Substitutions in a minibinder against inositol-phosphate phosphatase

Target, inositol-phosphate phosphatase (possibly one domain of the protein): MDMVQLEEEGIGYRDLSKALVLTEIGPKRDPATLKLFLSNMERLLHAKAHGVRVIGSSTLALCHLASGAADAYYQFGLHCWDLAAATVIIREAGGIVMDTSGGPLDLMSCRVVAAGTREMATLIARALQTINYGRDDEK

Starting minibinder, 71 residues: MRRYLRLVLRFVARFDGDDSIRRFLRTIRAALRREGLSEEYQRPFAELAANLAREIRRGEITPEQVRAVYR

Predicted complex (target, then binder):
């Protein structure tokens, strides 16, 4: 029996399985940054997300995730003061919050992936290209 | 945890953009306390509510968009 093949055939090796993914554009609008933003939407759609939506408010998008109305969220350029409260609420609702690298969340890095499962969050993190917004704890 | 989120969002959807945010948050914290939420968890919900209230005041979101989260 091939135990490695079983895991590769399991949910951890699947695409996004028609997940509804939320994001926001962020404050940098130069052509290079916008190209990365659009590329990330395309990457997730190629991974078979049901959709990638921009609704106009990061706080509200995080509420949709916490309520179960969306499956995942990612953001570059989200400041710590907008993210901290939502992180607590999402985790207490049973969700996962991590850095876009797939590592532990760093509120000061201004980047986040959140999802209902670690598997979903990890898949999204692996698909994303980083958009550099700097850190909140830099002068 | 979802029921406290729904409670907060209902208050936010009725927030009058001209009202004091400080008074609004006192009302929310009192409601969360009556529902038995510990002080530790009242703060994140109050911060969330404050962020949403400011967005309504700035015209960045509408009460209808807030209602859509829990409807």
């Amino acid at each position: 029996m091939d135990m490695v093949q079983l895991e590769e055939e399991g949910i951890g090796y699947r695409d996004l399985s028609k997940a509804l993914v939320l994001t926001e554009i962020g404050p940098k609008r130069d052509p290079a940054t916008l190209k990365l933003f659009l590329s990330n939407m395309e990457r997730l759609l190629h991974a078979k997300a049901h959709g990638v939506r921009v609704i106009g408010s990061s706080t509200l998008a995080l509420c949709h995730l916490a309520s179960g109305a969306a499956d995942a969220y990612y953001q570059f350029g989200l400041h710590c003061w907008d993210l901290a409260a939502a992180t607590v609420i999402i985790r207490e609702a049973g969700g996962i919050v991590m850095d876009t690298s797939g590592g532990p969340l760093d509120l000061m890095s201004c980047r986040v992936v959140a999802a209902g499962t670690r598997e979903m969050a990890t898949l999204i993190a692996r698909a994303l290209q980083t958009i550099n917004y700097g850190r909140d704890d830099e002068k | 945890m979802r029921r406290y989120l729904r409670l907060v969002l209902r208050f936010v959807a009725r927030f009058d953009g001209d009202d004091s945010i400080r008074r609004f948050l006192r009302t929310i914290r009192a409601a969360l306390r009556r529902e038995g939420l510990s002080e530790e968890y009242q703060r994140p919900f109050a911060e969330l509510a404050a962020n949403l209230a400011r967005e309504i005041r700035r015209g960045e979101i509408t009460p209808e968009q807030v209602r859509a989260v829990y409807r």

The target site was mostly helical. It combined a nonpolar surface (L60, C63, A66, A85, V88 and I89) with polar groups (S57, T59, H64, S67, D82 and E92). The binder met it chiefly through helix 3, with further contacts from helices 1 and 4 and from loops. All structures and binding changes described here were computational predictions, not observations.

Each round altered the best design so far, called the parent sequence. Below, residues belong to the binder unless assigned to the target.

Round 1. E55->H replaced a helix 3 glutamate hydrogen-bonded to target S57 and T59, and Q65->Y replaced a helix 4 residue that grazed target I55 and L60. With both in place, the target was predicted to be engaged far worse than by the parent sequence. No reliable binding mode emerged. Losing a carboxylate suited to the target's hydroxyl groups may have contributed.

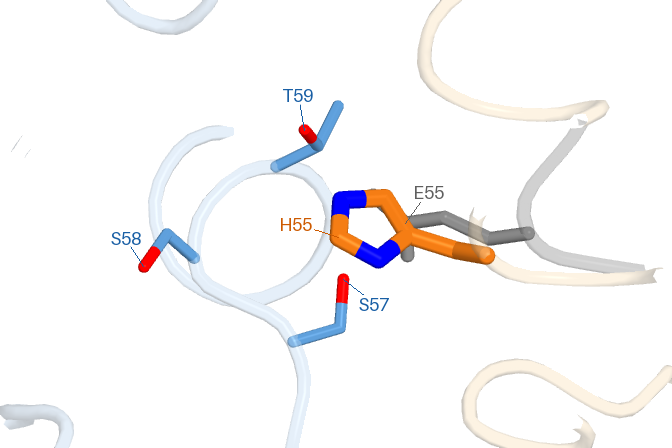
E55->H overlaid on the parent pose, with the old side chain gray, the new one orange and target S57, S58 and T59 blue. These views use one predicted model apiece and draw its polar contacts as dashes; only those that persist from model to model count as bonds in the text.

Round 2. M1->T changed the N-terminal residue, which lay against target E92, and P44->F changed a helix 3 residue resting on target A85, V88 and I89. The computed change in binding was a large decrease. T1 hydrogen-bonded to target E92, but F44 lacked the target I89 contact and E55 lost its bond to target T59. The bulky ring may have kept helix 3 from seating closely.

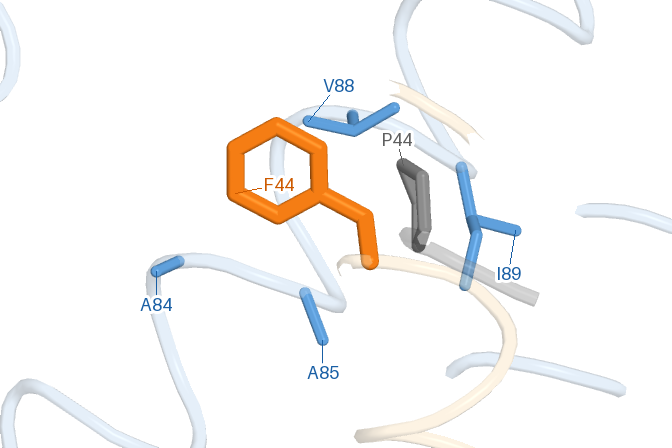
P44->F beside target A84, A85, V88 and I89.

Round 3. R2->T, Y41->H and E55->L replaced residues hydrogen-bonded to the target, respectively at the A66 backbone, at E92, and at S57 and T59. N51->R changed a residue in light contact with target T59, W81 and D82. The predicted effect on binding was strongly detrimental. The complex could not be modelled with confidence, perhaps because polar anchors changed all along the interface.

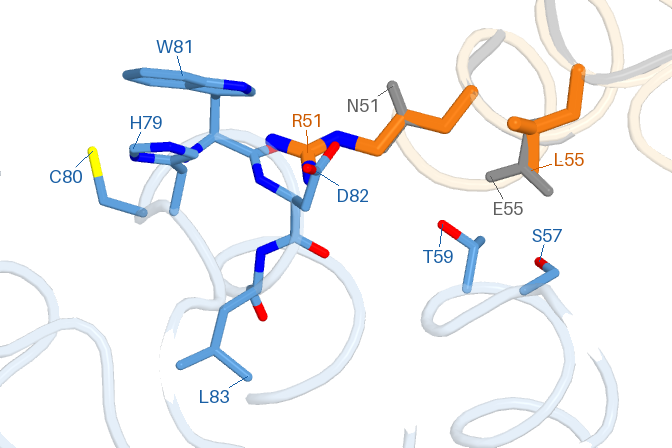
N51->R and E55->L overlaid on the parent pose, near target S57, T59, W81 and D82.

Round 4. F45->M, L52->V, I61->D and V66->A were combined. F45 had rested on target I89, while the others adjoined target L60, V66 only loosely. Predicted affinity fell far below that of the parent sequence. No dependable pose was found, but smaller or charged side chains would plausibly have covered target L60 poorly.

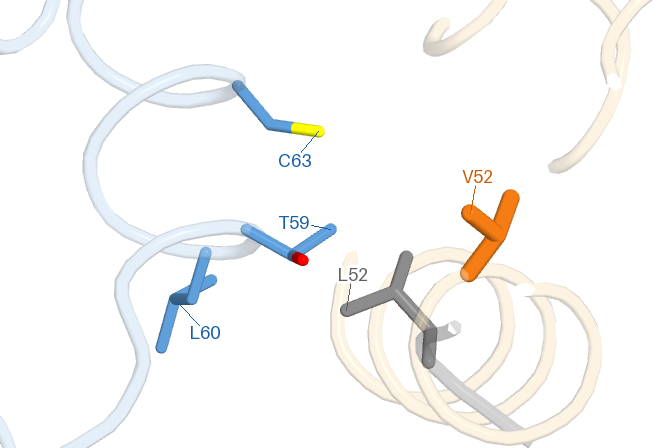
L52->V beside target T59, L60 and C63.

Round 5. M1->N, F45->G, E55->T and I61->N replaced the respective partners of target E92, I89, the S57 and T59 pair, and L60. With these substitutions, modelled engagement was far worse than for the parent sequence. The binder's placement was uncertain. Among the possible causes, glycine removed an aromatic ring and could have destabilized helix 3.

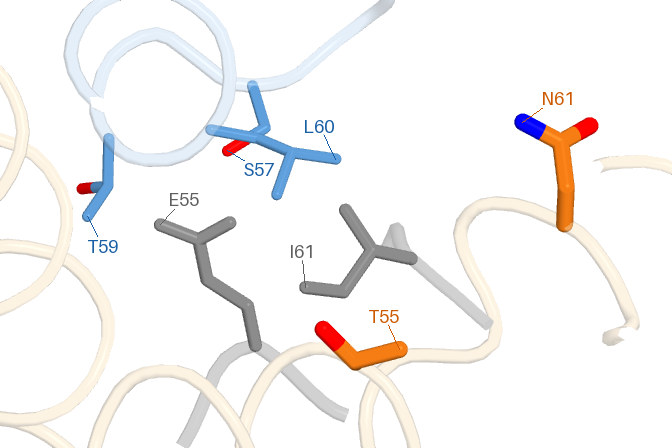
E55->T and I61->N overlaid on the parent pose, near target S57, T59 and L60.

Round 6. M1->N and F45->V changed the residues against target E92 and I89, while Q65->F and V66->I enlarged helix 4 residues that skimmed target L60. The calculation returned a large decrease in binding. It gave no trustworthy pose, so whether the added nonpolar bulk reached target L60 remained unknown.

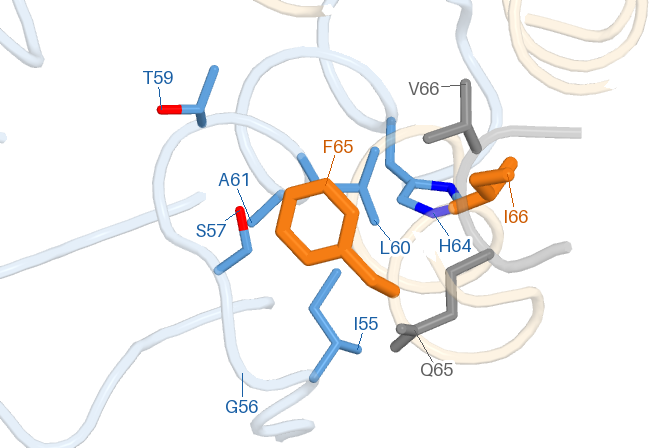
Q65->F and V66->I overlaid on the parent pose, near target I55, L60 and H64.

Round 7. M1->Q and F45->V altered only the residues against target E92 and I89, leaving helix 4 unchanged. Their effect on predicted binding was severely detrimental. No convincing complex formed in the model. Valine, shorter and less suited to a helix, may have been a poor replacement for phenylalanine, although the loss of M1 could also have mattered.

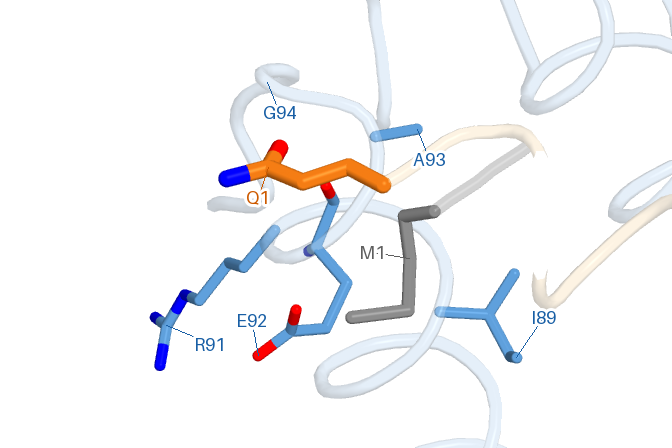
M1->Q near target R91, E92 and A93.

Round 8. Y41->P removed a ring that contacted target V88 and hydrogen-bonded to target E92, and E47->R reversed a charge at the edge of target A85. Expected affinity fell relative to the parent sequence. P41 made no lasting contact, whereas R47 lay against target W81 and A85, and N51 gained a bond to target D82. Proline may have disturbed helix 3 enough to outweigh those gains.

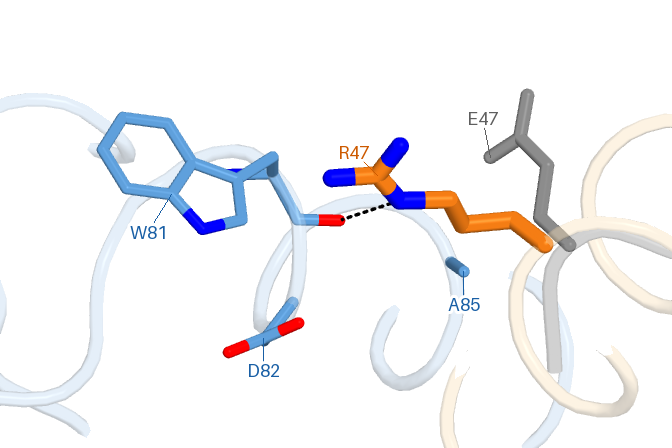
E47->R beside target W81, D82 and A85.

Round 9. M1->N replaced the residue against target E92, and V69->N replaced a helix 4 residue against target C63 and H64. With the asparagines in place, the target was predicted to be engaged far less well. The pose was unresolved. An amide at position 69 may have been costly to bury where valine had needed no hydrogen-bond partner.

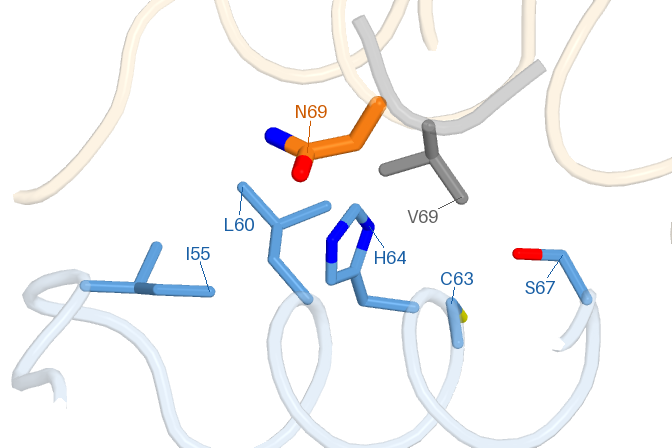
V69->N near target L60, C63 and H64.

Round 10. L5->Q changed a helix 1 residue touching target A66 and S67. In helix 3, Y41->T, F45->L and E55->Q changed the partners of target V88 and E92, of I89, and of S57 and T59. Computed binding showed a large decrease. Without a credible pose, the loss could not be divided between altered packing and altered hydrogen bonding.

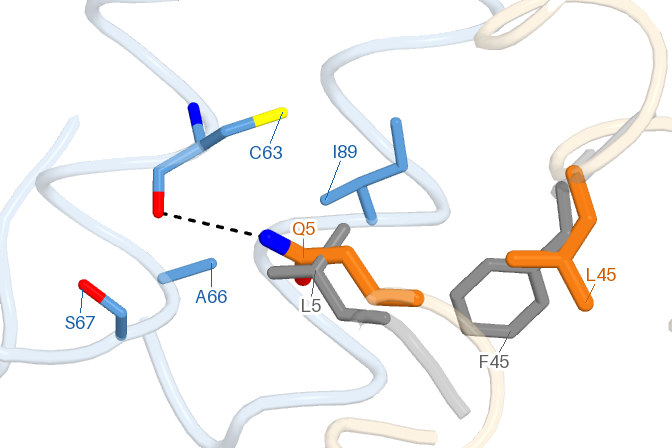
L5->Q and F45->L beside target C63, A66, S67 and I89.

Round 11. Y41->T, P44->A, E47->Q and L48->I all lay in helix 3. On the target, Y41 had contacted V88 and E92; P44 had met A85, V88 and I89; E47 had brushed A85; and L48 had touched T59, C63 and I89. The predicted effect on binding was favorable, and the variant became the parent sequence. A44 kept the proline's contacts, Q47 settled against target A85, I48 met target T59, and T41 made only glancing contact. N51 gained a hydrogen bond to target T59, E40 reached target V88, and L5 moved from target A66 and S67 to C63. Replacing proline with helix-favoring alanine, or removing a negative charge near target D82, may have helped, but no substitution was isolated.

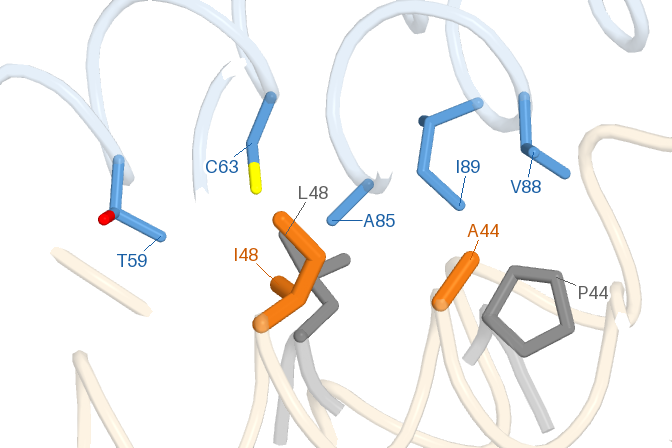
P44->A and L48->I beside target T59, C63, A85, V88 and I89.

Round 12. L5->K and F45->R put positive charges in place of the residues against target C63 and I89. Modelled affinity fell steeply relative to the new parent sequence. K5 had no persistent contact, while R45 stayed against target I89 and formed a salt bridge with target E92. The ion pair apparently did not compensate for the loss of nonpolar side chains.

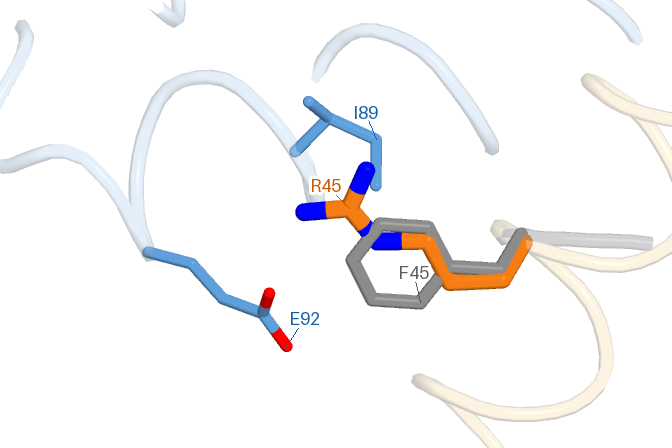
F45->R beside target I89 and E92.

Round 13. E40->Y changed a helix 3 residue lying against target V88, and E60->Q changed a loop residue with no stable target contact. With this pair in place, predicted engagement was better than for the parent sequence, and both were carried forward. Y40 retained the target V88 contact, and Q60 hydrogen-bonded to the backbone of target G56. A ring probably suited valine better than a carboxylate did, and the amide offered a hydrogen-bond donor that glutamate lacked. Either could have explained the gain.

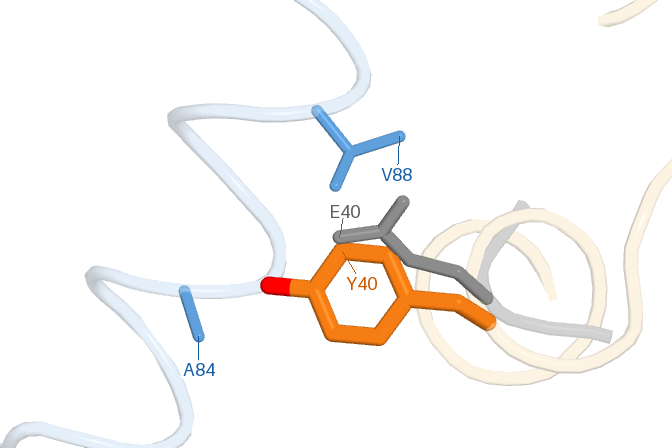
E40->Y beside target A84 and V88.

Round 14. M1->S, L5->N, Q47->R and N51->Y were made together. M1 had grazed target A66, L5 and Q47 had contacted target C63 and A85, and N51 had hydrogen-bonded to target T59 and D82. The predicted change was a large loss of binding. No pose was reliable, though tyrosine may have been too large for the polar niche that N51 occupied.

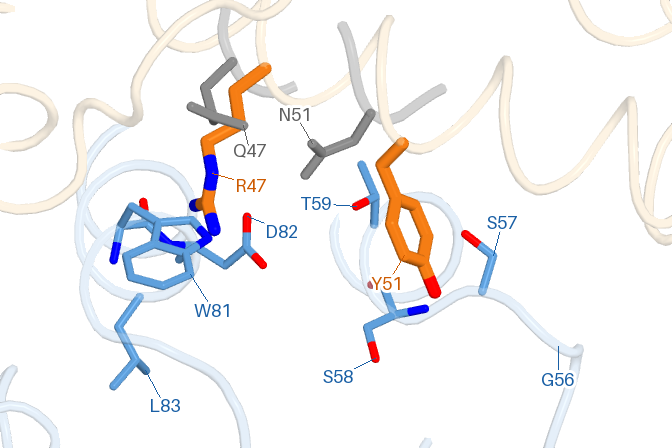
N51->Y and Q47->R overlaid on the parent pose, near target T59, W81 and D82.

Round 15. I21->E changed a helix 2 residue without sustained target contact, and I48->L restored leucine where isoleucine now touched target T59, A85 and I89. The effect on computed binding was detrimental. L48 kept target T59 and I89 but exchanged target A85 for C63. Isoleucine may have fitted better, or the new charge may have unsettled the binder's own fold.

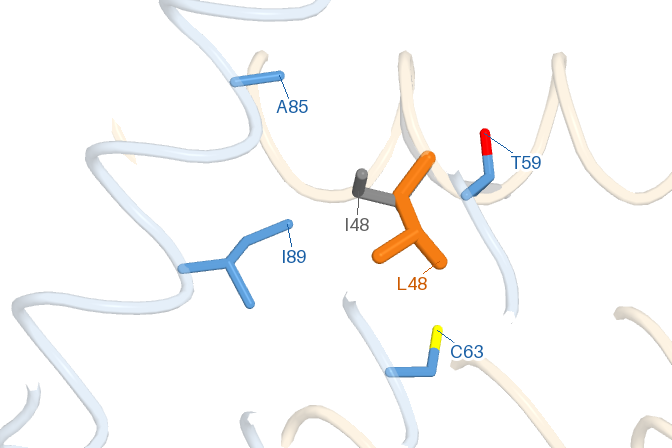
I48->L beside target T59, C63, A85 and I89.

Round 16. I21->E, outside the interface, was paired with N51->Q, which lengthened the amide bonded to target T59 and D82. Predicted affinity fell relative to the parent sequence. Q51 still touched target T59 but made neither hydrogen bond, suggesting that the extra methylene misplaced the amide. I21->E remained a possible contributor.

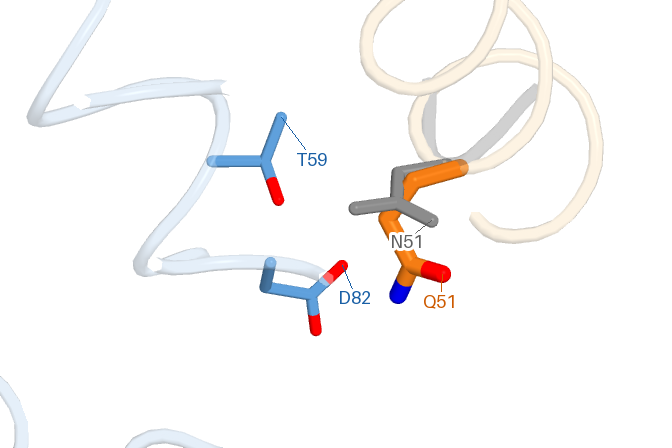
N51->Q beside target T59 and D82.

Round 17. Y4->W and Q65->V changed marginal contacts, with target E92 and with target I55 and L60. F45->Y and I48->V changed residues against target I89, the latter also touching target T59 and A85. The target was predicted to be engaged far worse than by the parent sequence. Y45 gained a hydrogen bond to target E92, but V48 no longer reached target A85, and Q60 lost its bond to target G56. Thinner packing at position 48 may have contributed.

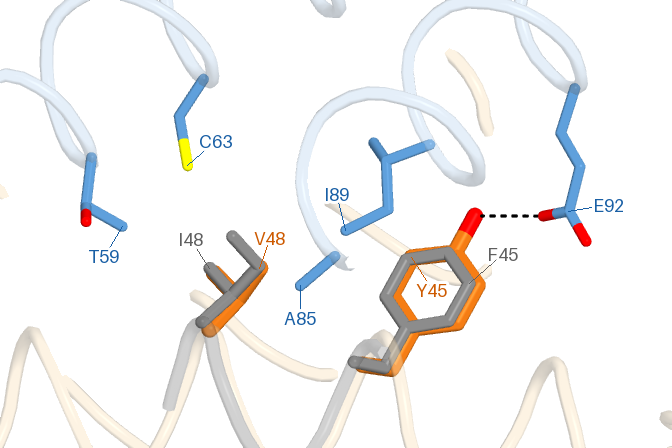
I48->V and F45->Y near target T59, A85, I89 and E92.

Round 18. A13->S changed a helix 1 residue without regular target contact, and N51->Q again replaced the partner of target T59 and D82. The computed binding change was a large decrease. Q51 again lacked the hydrogen bonds and I48 lost target I89, although R2 and L5 regained contact with target A66. This supported a preference for asparagine, but the contacts did not clearly explain why the loss exceeded that of round 16.

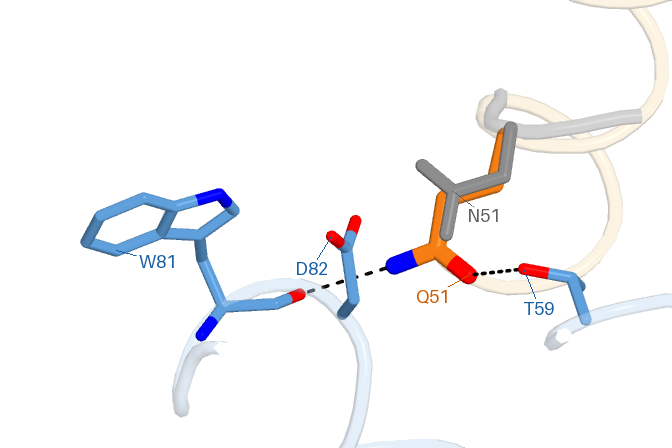
N51->Q beside target T59, W81 and D82.

The best design came from round 13 and was predicted to bind far better than the start, with a confidently modelled interface. It carried E40->Y, Y41->T, P44->A, E47->Q, L48->I and E60->Q.

Final sequence: MRRYLRLVLRFVARFDGDDSIRRFLRTIRAALRREGLSEYTQRAFAQIAANLAREIRRGQITPEQVRAVYR

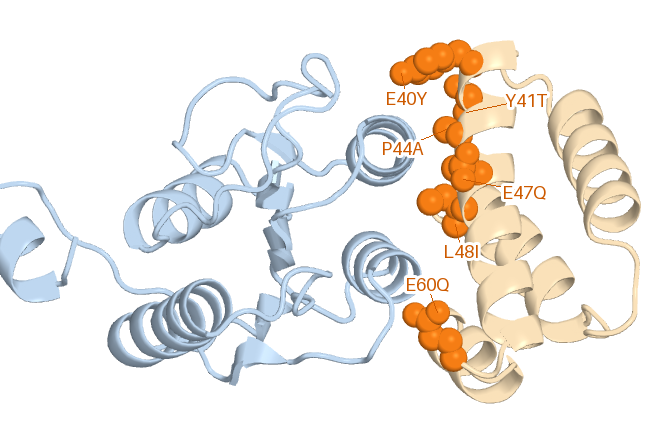
The final complex, with the target pale blue, the binder pale orange and side chains that differ from the start as orange spheres.

The predictions favored an interface carried by helix 3, with uncharged side chains over the target's nonpolar surface. An aromatic Y40 met target V88, a small A44 fitted against target A85 and V88, and a neutral Q47 adjoined target A85. Hydrophobic F45, I48 and L52 spanned target I89, T59 and L60, while L5 and V69 covered target C63. The favored polar contacts were the short N51 amide with target T59 and D82, the E55 carboxylate with target S57, and the Q60 amide with the target G56 backbone.

The predictions disfavored variants with proline at position 41, a bulky ring at 44, longer side chains at 51, polar residues at 5 or 69, glutamate at 21, or any tested replacement of M1, F45 or E55. New polar bonds to target E92 did not rescue the variants that made them. Because substitutions were always tested in groups, each preference for a single position remained an inference.